# Nanobody design against a gammaproteobacterial nucleotidyltransferase domain-containing protein

Target sequence: MNIINQCISFAQNDPDIAVLWLYGSQAKGTASAHSDYDFAIAFSVFKKDPWQQRLRPELLAEKWAEQLGVPSQKISIVDINQIPLPLAFSIISSGKVVLSKNTMRLIKEEQRISSMWEIDYQYHRRHYG

Starting nanobody (numbered sequentially along the chain): DVQLVESGGGLVQPGGSLRLSCAYSGSIDDLNAMDWYRQAPGKERELVAGININYGIGADSTNYADSVKGRFTISRDSAKNTVYLQMNSLKPEDTAVYYCNAQLIRDDRLYSYWGQGTQVTVSS

A model of the two together, with the target as the first chain:
């Protein structure tokens, strides 16, 4: 079972994960043997302020890397709700949804990011050309 | 490569003040967030104050843990590439090692960097 499929399995078995995206070179099909694995997550539960949970994806990536027996830098995880808009838009536009346990959450995040991107584009046209 | 250099820690009496500094060497355009954490002996590292750099719609935002709200102020001086934590009305429970964390976006990947930590001791 390759690394991507193992991570999908980890996410499937983790009740705290609602949606998993793969992005970056692995999703584009441009990865080499040395390329990292870039994932984004929509977490299931808002138990606390997202700011207070800022280390959550970093700690999860360390856990997955340990379970896989690979260096920790090999696995990257970001929280779809805690990244800059350009990266979030790139993920939903050119990344791949590799697991969705909550399709309503997936739709909500795609709508949120697309709407915010359209507003940002309109602002730049008005103020910067 | 990004380097974080913390300074300003020390010994202070209850009710006193300290200003922590975190100087970063990375590109300012790559910076996503700067946070201060602290860890007291035998405790988990906890988030104290943070600043999000907003390059799109909206301004930078700041956040504070409830335990420090109204006493601590985080600020950024981009001309000096430095983030400050002004700590007023210090209490013994503020005693901890304080860590600066920088999160950067580079090549569509989020990187996290930590400073070495600076000791703050509040004792009479």
């Amino acid at each position: 079972m390759n690394i991507i499929n193992q991570c999908i399995s980890f996410a499937q078995n983790d009740p705290d994960i609602a949606v998993l995206w793969l992005y970056g070179s692995q999703a584009k099909g441009t990865a080499s043997a040395h390329s990292d694995y870039d994932f984004a997550i929509a977490f299931s539960v808002f138990k606390k302020d997202p700011w207070q949970q800022r280390l959550r994806p970093e700690l999860l990536a360390e856990k997955w890397a340990e379970q896989l027996g690979v260096p920790s830098q090999k696995i990257s995880i970001v929280d779809i709700n805690q990244i800059p808009l350009p990266l979030a838009f790139s993920i939903i536009s050119s990344g791949k949804v590799v697991l969705s346990k909550n399709t309503m959450r997936l739709i909500k995040e795609e709508q949120r990011i697309s709407s915010m991107w359209e507003i940002d584009y309109q602002y730049h046209r008005r103020h910067y050309g | 490569d990004v380097q974080l250099v913390e300074s300003g820690g020390g010994l202070v009496q209850p009710g006193g003040s300290l200003r922590l500094s975190c100087a970063y060497s990375g590109s300012i355009d790559d910076l996503n967030a700067m946070d201060w954490y602290r860890q007291a002996p035998g405790k988990e590292r906890e988030l104290v104050a943070g600043i999000n750099i907003n390059y799109g719609i909206g301004a930078d935002s700041t956040n504070y843990a409830d335990s420090v709200k109204g006493r601590f102020t985080i600020s950024r001086d981009s001309a000096k590439n430095t983030v400050y934590l002004q700590m007023n009305s210090l209490k013994p429970e503020d005693t901890a090692v304080y860590y600066c964390n920088a999160q950067l976006i580079r090549d569509d990947r989020l990187y996290s960097y930590w400073g070495q930590g600076t000791q703050v001791t509040v004792s009479s």

All structures and outcomes below were computed from predicted interfaces, and none was measured.

## Trial 1

N32M+D35Q+I57Y ranked far lower than the starting nanobody, and no reliable complex was predicted. In the binder's CDR1, Asn32 had rested on target Pro84, while Asp35 had hydrogen-bonded to Trp51 and formed a salt bridge with Arg54. Neutral glutamine cannot form that bridge, a plausible cost, although the bulkier residues at 32 and at CDR2 position 57 may have contributed.

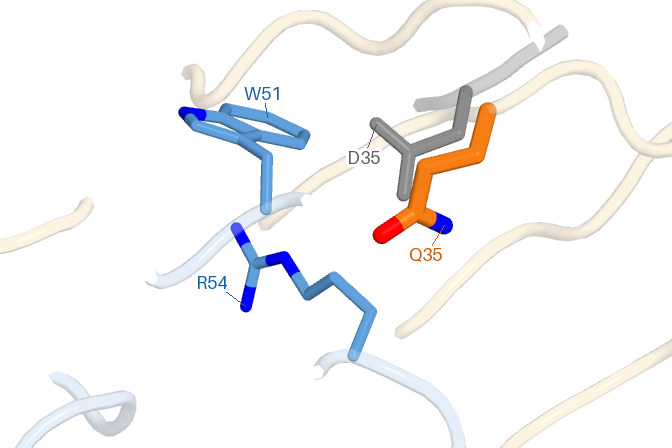
D35Q beside target Trp51 and Arg54, with the old side chain gray, the new one orange and target residues blue. Only one of the repeated predictions is pictured each time, with dashes for its possible hydrogen bonds; the text follows the consensus of the predictions, so the two can differ.

## Trial 2

N32Y+N52D+R109K scored level with the start, which remained the working design. Binder Tyr32 still lay against target Pro84, and Asp52 in CDR2 replaced a hydrogen bond to Arg54 with a salt bridge. In CDR3, Lys109 kept arginine's salt bridges to target Asp36 and Asp38 but lost its contacts with Ser76 and the Gln73 backbone. Binder Asp108 also came off Leu87, so gains and losses may have canceled.

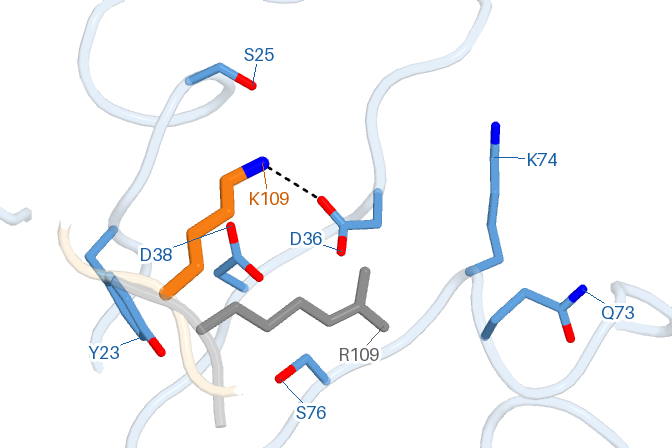
R109K near target Asp36, Asp38, Gln73 and Ser76.

## Trial 3

G50H+N52D+R109E+S112L gave a large predicted loss, with no dependable binding pose. Glu109 would bring a negative charge to target Asp36 and Asp38, and Leu112 could not reproduce serine's hydrogen bond to target Glu58. Either was a likely cost, as was crowding by His50 near target Trp51.

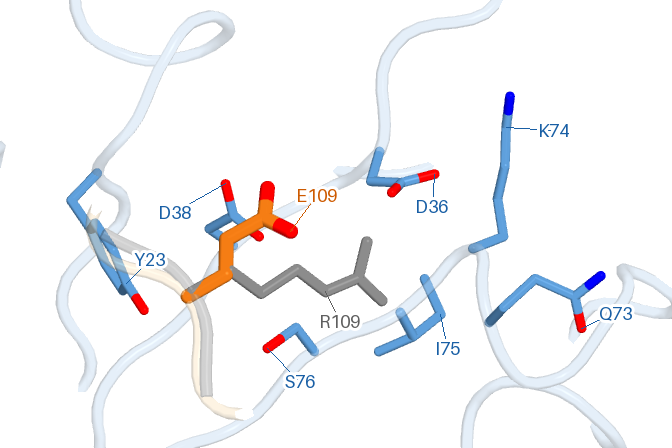
R109E laid onto the earlier design's pose, near target Asp36 and Asp38.

## Trial 4

N32Q+D108S+R109L+L110R came out far behind in the prediction, and its placement was uncertain. Leucine removed the binder's charge facing target Asp36 and Asp38, while arginine replaced the leucine that had lain against hydrophobic Val78. Moving the positive charge along by one residue apparently did not compensate, though the other two substitutions clouded that reading.

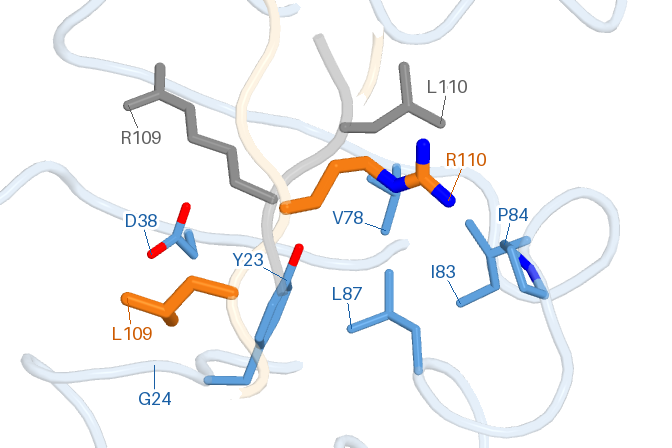
R109L+L110R near target Asp38, Val78 and Leu87.

## Trial 5

A33V+N54D+I105V+R109K was expected to enhance affinity and became the working design. In CDR1, Val33 packed against target Arg54, which alanine had only grazed, while the smaller Val105 in CDR3 preserved contact with Pro84 and Leu87. Binder Lys109 bridged to Asp36 and leaned on Asp38, Asp108 lost its packing on Leu87, and position 54 stayed clear of the target. Valine's added packing at 33 may have helped, but it was not tested alone.

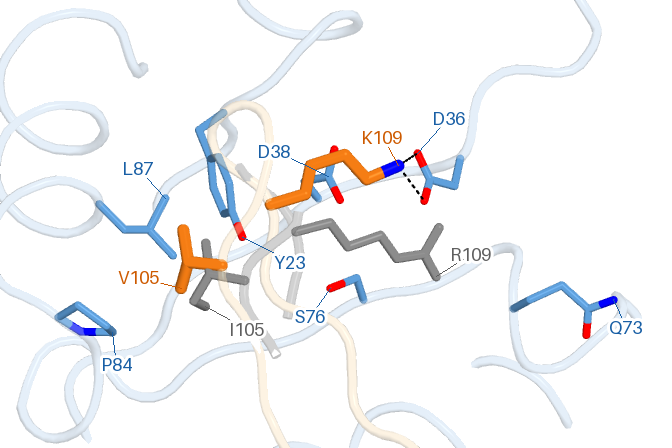
R109K+I105V with target Asp36, Asp38, Pro84 and Leu87.

## Trial 6

N32Y+D108N+L110S scored above the working design and replaced it. Binder Tyr32 maintained the contact with target Pro84, where an aromatic face can suit the proline ring. Asn108 gave up the hydrogen bond that aspartate had by then made to target Ser90, and Ser110 only brushed Val78, where leucine had packed. These lighter contacts did not explain the improvement.

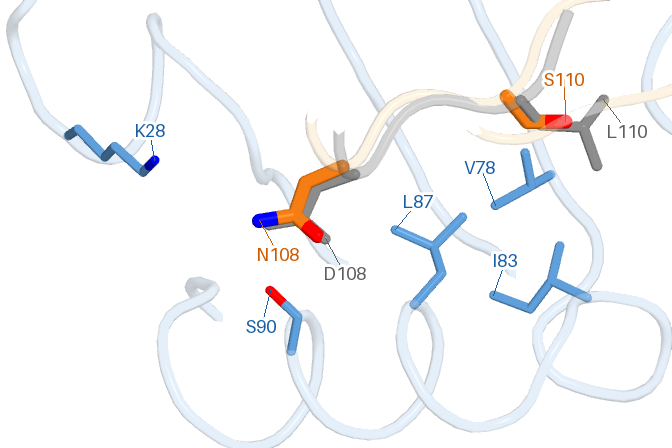
L110S+D108N near target Val78, Leu87 and Ser90.

## Trial 7

G56P+I57T+S110Q+S112W ranked lower and was set aside. Several binder contacts grew: Gln110 reached target Val78, Tyr55 met Pro86, and Trp112 covered Leu55 and Glu58 while retaining a hydrogen bond to the latter. However, Thr57 lost isoleucine's packing on Ile119 and Tyr123, Lys109 lost the salt bridge it had to Asp38 in the working design, and framework Trp114 lost a hydrogen bond to Glu58. The bulkier CDR3 may have disturbed those polar pairings.

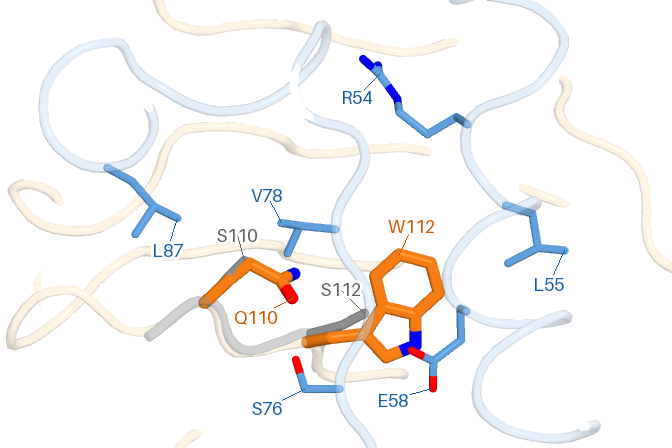
S110Q+S112W beside target Leu55, Glu58 and Val78.

## Trial 8

Y32R+V105I+S110T was expected to reduce affinity sharply and yielded no trustworthy pose. Binder Ile105 had been compatible with the starting complex, and Thr110 added only a methyl group. That made arginine in place of the ring against target Pro84 the leading suspect, though an unproven one.

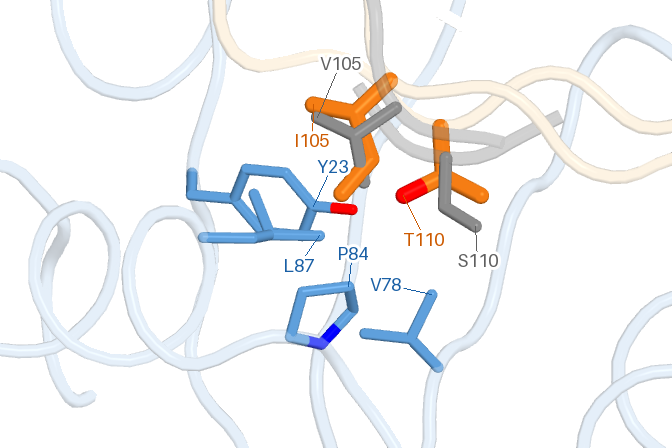
S110T+V105I near target Val78, Pro84 and Leu87.

## Trial 9

D35E+I57V+Q103N scored far below the working design. Binder Glu35 still formed a salt bridge with target Arg54, and CDR3 position 103 remained marginal. However, binder Asn52 lost its hydrogen bond to Arg54, framework Asn63 left Trp51, and Val57 no longer reached Ile119 or Tyr123. The longer acid may have shifted the fit around Arg54, suggesting that reach mattered as well as charge.

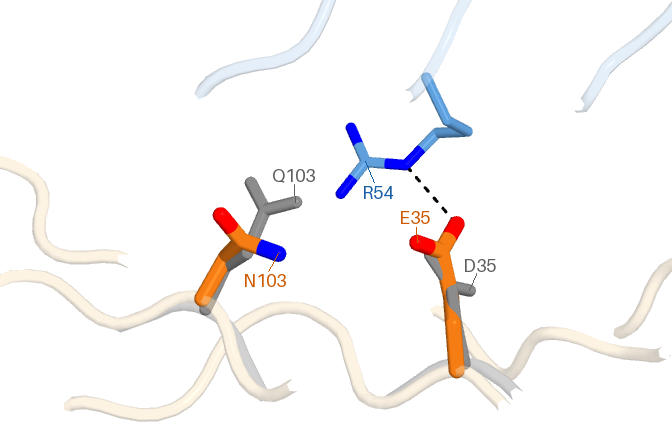
D35E+Q103N around target Arg54.

## Trial 10

V105D+K109R+S112Y brought a large predicted loss and left the binding mode unresolved. Binder Asp105 would set a carboxylate against nonpolar target Pro84 and Leu87, with nothing there to repay the loss of its water shell. Tyr112 also added bulk at the hydrogen bond to target Glu58, whereas Arg109 merely restored the starting residue.

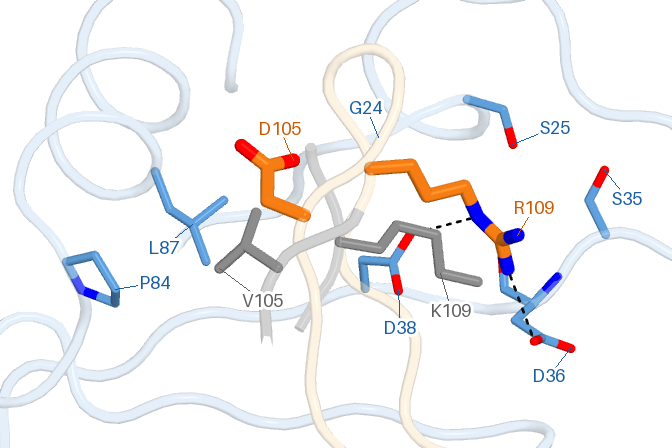
K109R+V105D near target Asp36, Asp38, Pro84 and Leu87.

## Trial 11

Y32W+V105W+N108W ranked much lower. Yet each binder tryptophan made more contact than its predecessor: Trp32 extended to target Gln82 and Ile83, Trp105 added Pro86, and Trp108 settled against Ser90. The contacts did not account for the loss, though three large rings could have strained the loops.

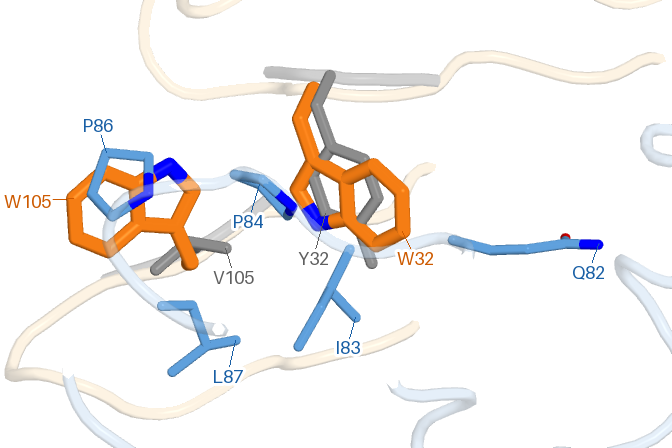
Y32W+V105W against target Gln82, Ile83, Pro84, Pro86 and Leu87.

## Trial 12

Y32W+V33E+G56Y+S110D fell far behind in the prediction, without a credible complex. Glu33 might have paired with target Arg54, but it replaced valine's packing and put another acid close to binder Asp35. Tyr56 added a ring where glycine had skimmed target Asp120, and Asp110 brought charge near Val78. No single cause could be identified.

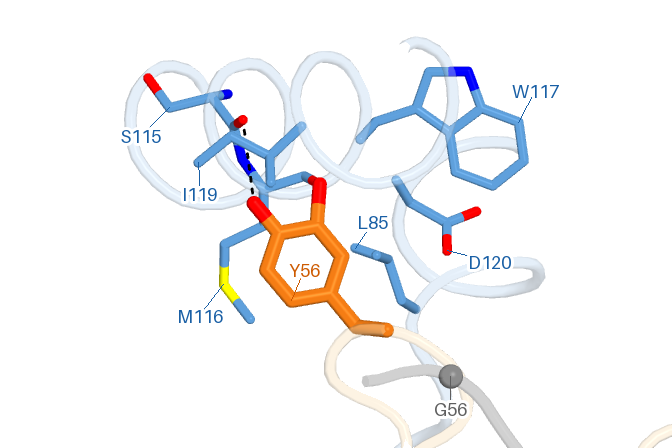
G56Y near target Leu85, Ile119 and Asp120.

## Trial 13

With Y32F+N52D+N108H+S112P, the design scored far lower and could not be placed reliably. Binder Phe32 retained an aromatic ring, and Asp52 had been tolerated in trial 2. Pro112 was perhaps the likelier cause, since it removed the hydrogen bond to target Glu58 and constrained the CDR3 backbone.

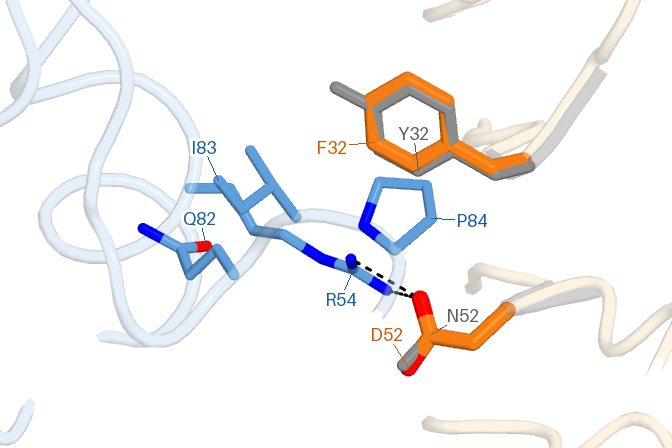
Y32F+N52D near target Pro84 and Arg54.

## Trial 14

I28T+G56E+I57T produced a predicted gain and was carried forward. Binder Thr28 and Thr57 had no steady target contacts, so the packing on Ile119 and Tyr123 disappeared, and Glu56 sat near the like-charged target Asp120. Neither feature explained a gain. However, the neighboring binder Tyr55 now packed on target Leu85 and Pro86, suggesting that CDR2 had settled more favorably onto this hydrophobic patch.

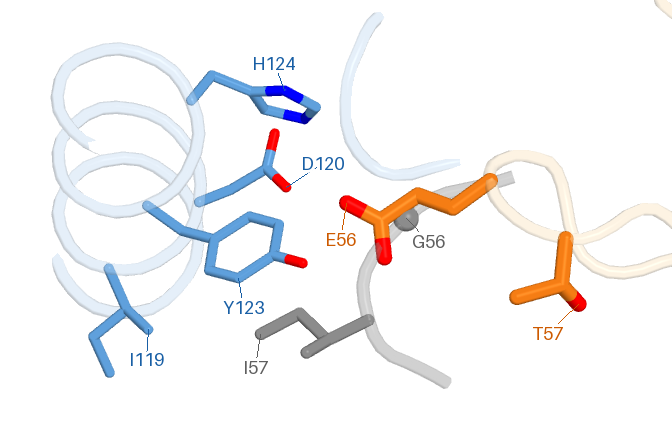
G56E+I57T near target Ile119, Asp120 and Tyr123.

## Trial 15

Y55R+K109R+S110M was expected to reduce affinity substantially. Binder Arg109 kept both salt bridges to target Asp36 and Asp38, and Met110 gained contact with Val78. Arg55, however, lost all of tyrosine's packing on Pro84, Leu85 and Pro86. Losing that aromatic cover was the most plausible explanation.

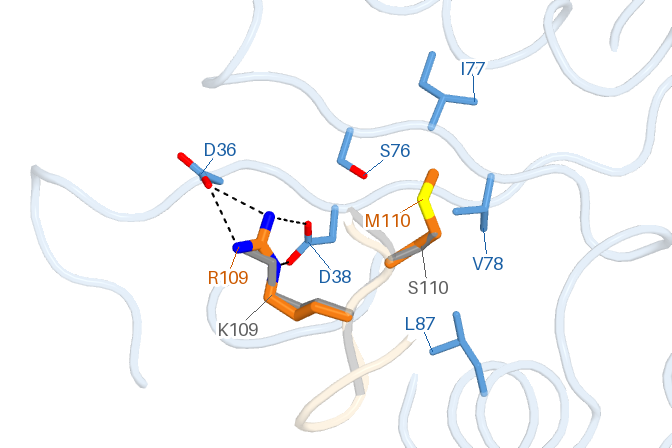
K109R+S110M beside target Asp36, Asp38 and Val78.

## Trial 16

V33L+I51V+V105K came out behind in the prediction and was not kept. Binder Leu33 still packed on target Arg54, and Val51 remained peripheral. Lys105 touched Pro86 as well as Pro84 and Leu87, but carrying a charge onto this nonpolar surface may have outweighed the extra contact.

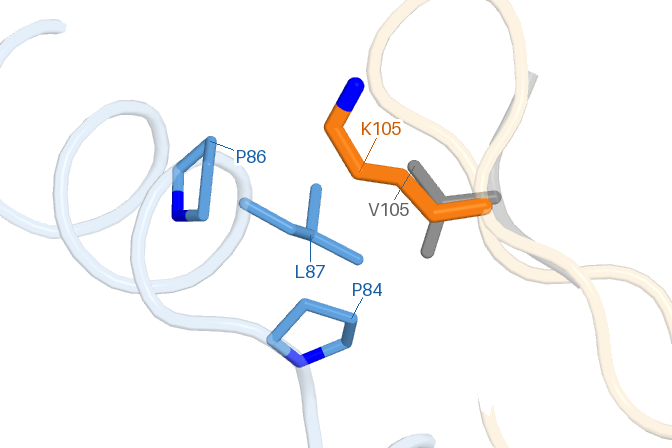
V105K against target Pro84, Pro86 and Leu87.

## The final design

The best design came from trial 14 and carried I28T+N32Y+A33V+N54D+G56E+I57T+I105V+D108N+R109K+L110S. It ranked far higher than the start, with a confidently predicted interface.

Final sequence: DVQLVESGGGLVQPGGSLRLSCAYSGSTDDLYVMDWYRQAPGKERELVAGINIDYETGADSTNYADSVKGRFTISRDSAKNTVYLQMNSLKPEDTAVYYCNAQLVRDNKSYSYWGQGTQVTVSS

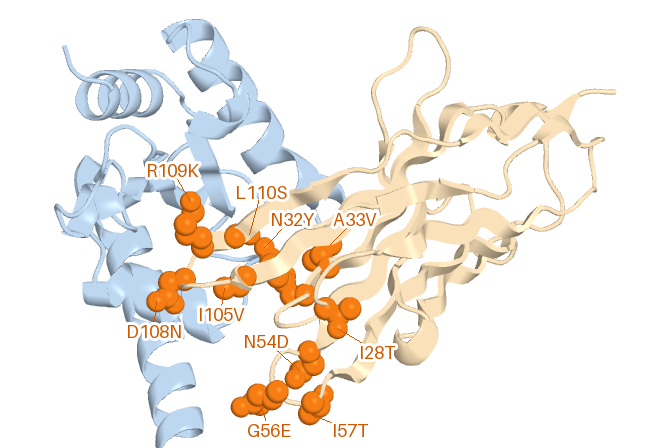
The final complex, with the target pale blue, the binder pale orange and side chains that differ from the start as orange spheres.

## What the predictions favored

Along the target helix bearing Arg54, the predictions favored a short acid at binder position 35, a hydrogen-bonding partner at 52 and valine at 33, all meeting that arginine. Framework Tyr37, Leu47, Asn63 and Trp114 covered the target's Trp51, Gln52 and Leu55, while Ser112 and Trp114 hydrogen-bonded to Glu58.

The hydrophobic stretch from target Pro84 to Leu87 was best served by tyrosines at binder positions 32 and 55 and a compact aliphatic residue at 105. Target Asp36 and Asp38 called for a positive charge at 109, lysine in the best design.

Designs fared worse when they put charges on the hydrophobic stretch, removed the charge at 109, or replaced Asp35 or Ser112. Extra contact from bulky residues was no guarantee of a predicted gain. Because substitutions always came in groups, these preferences remain inferences.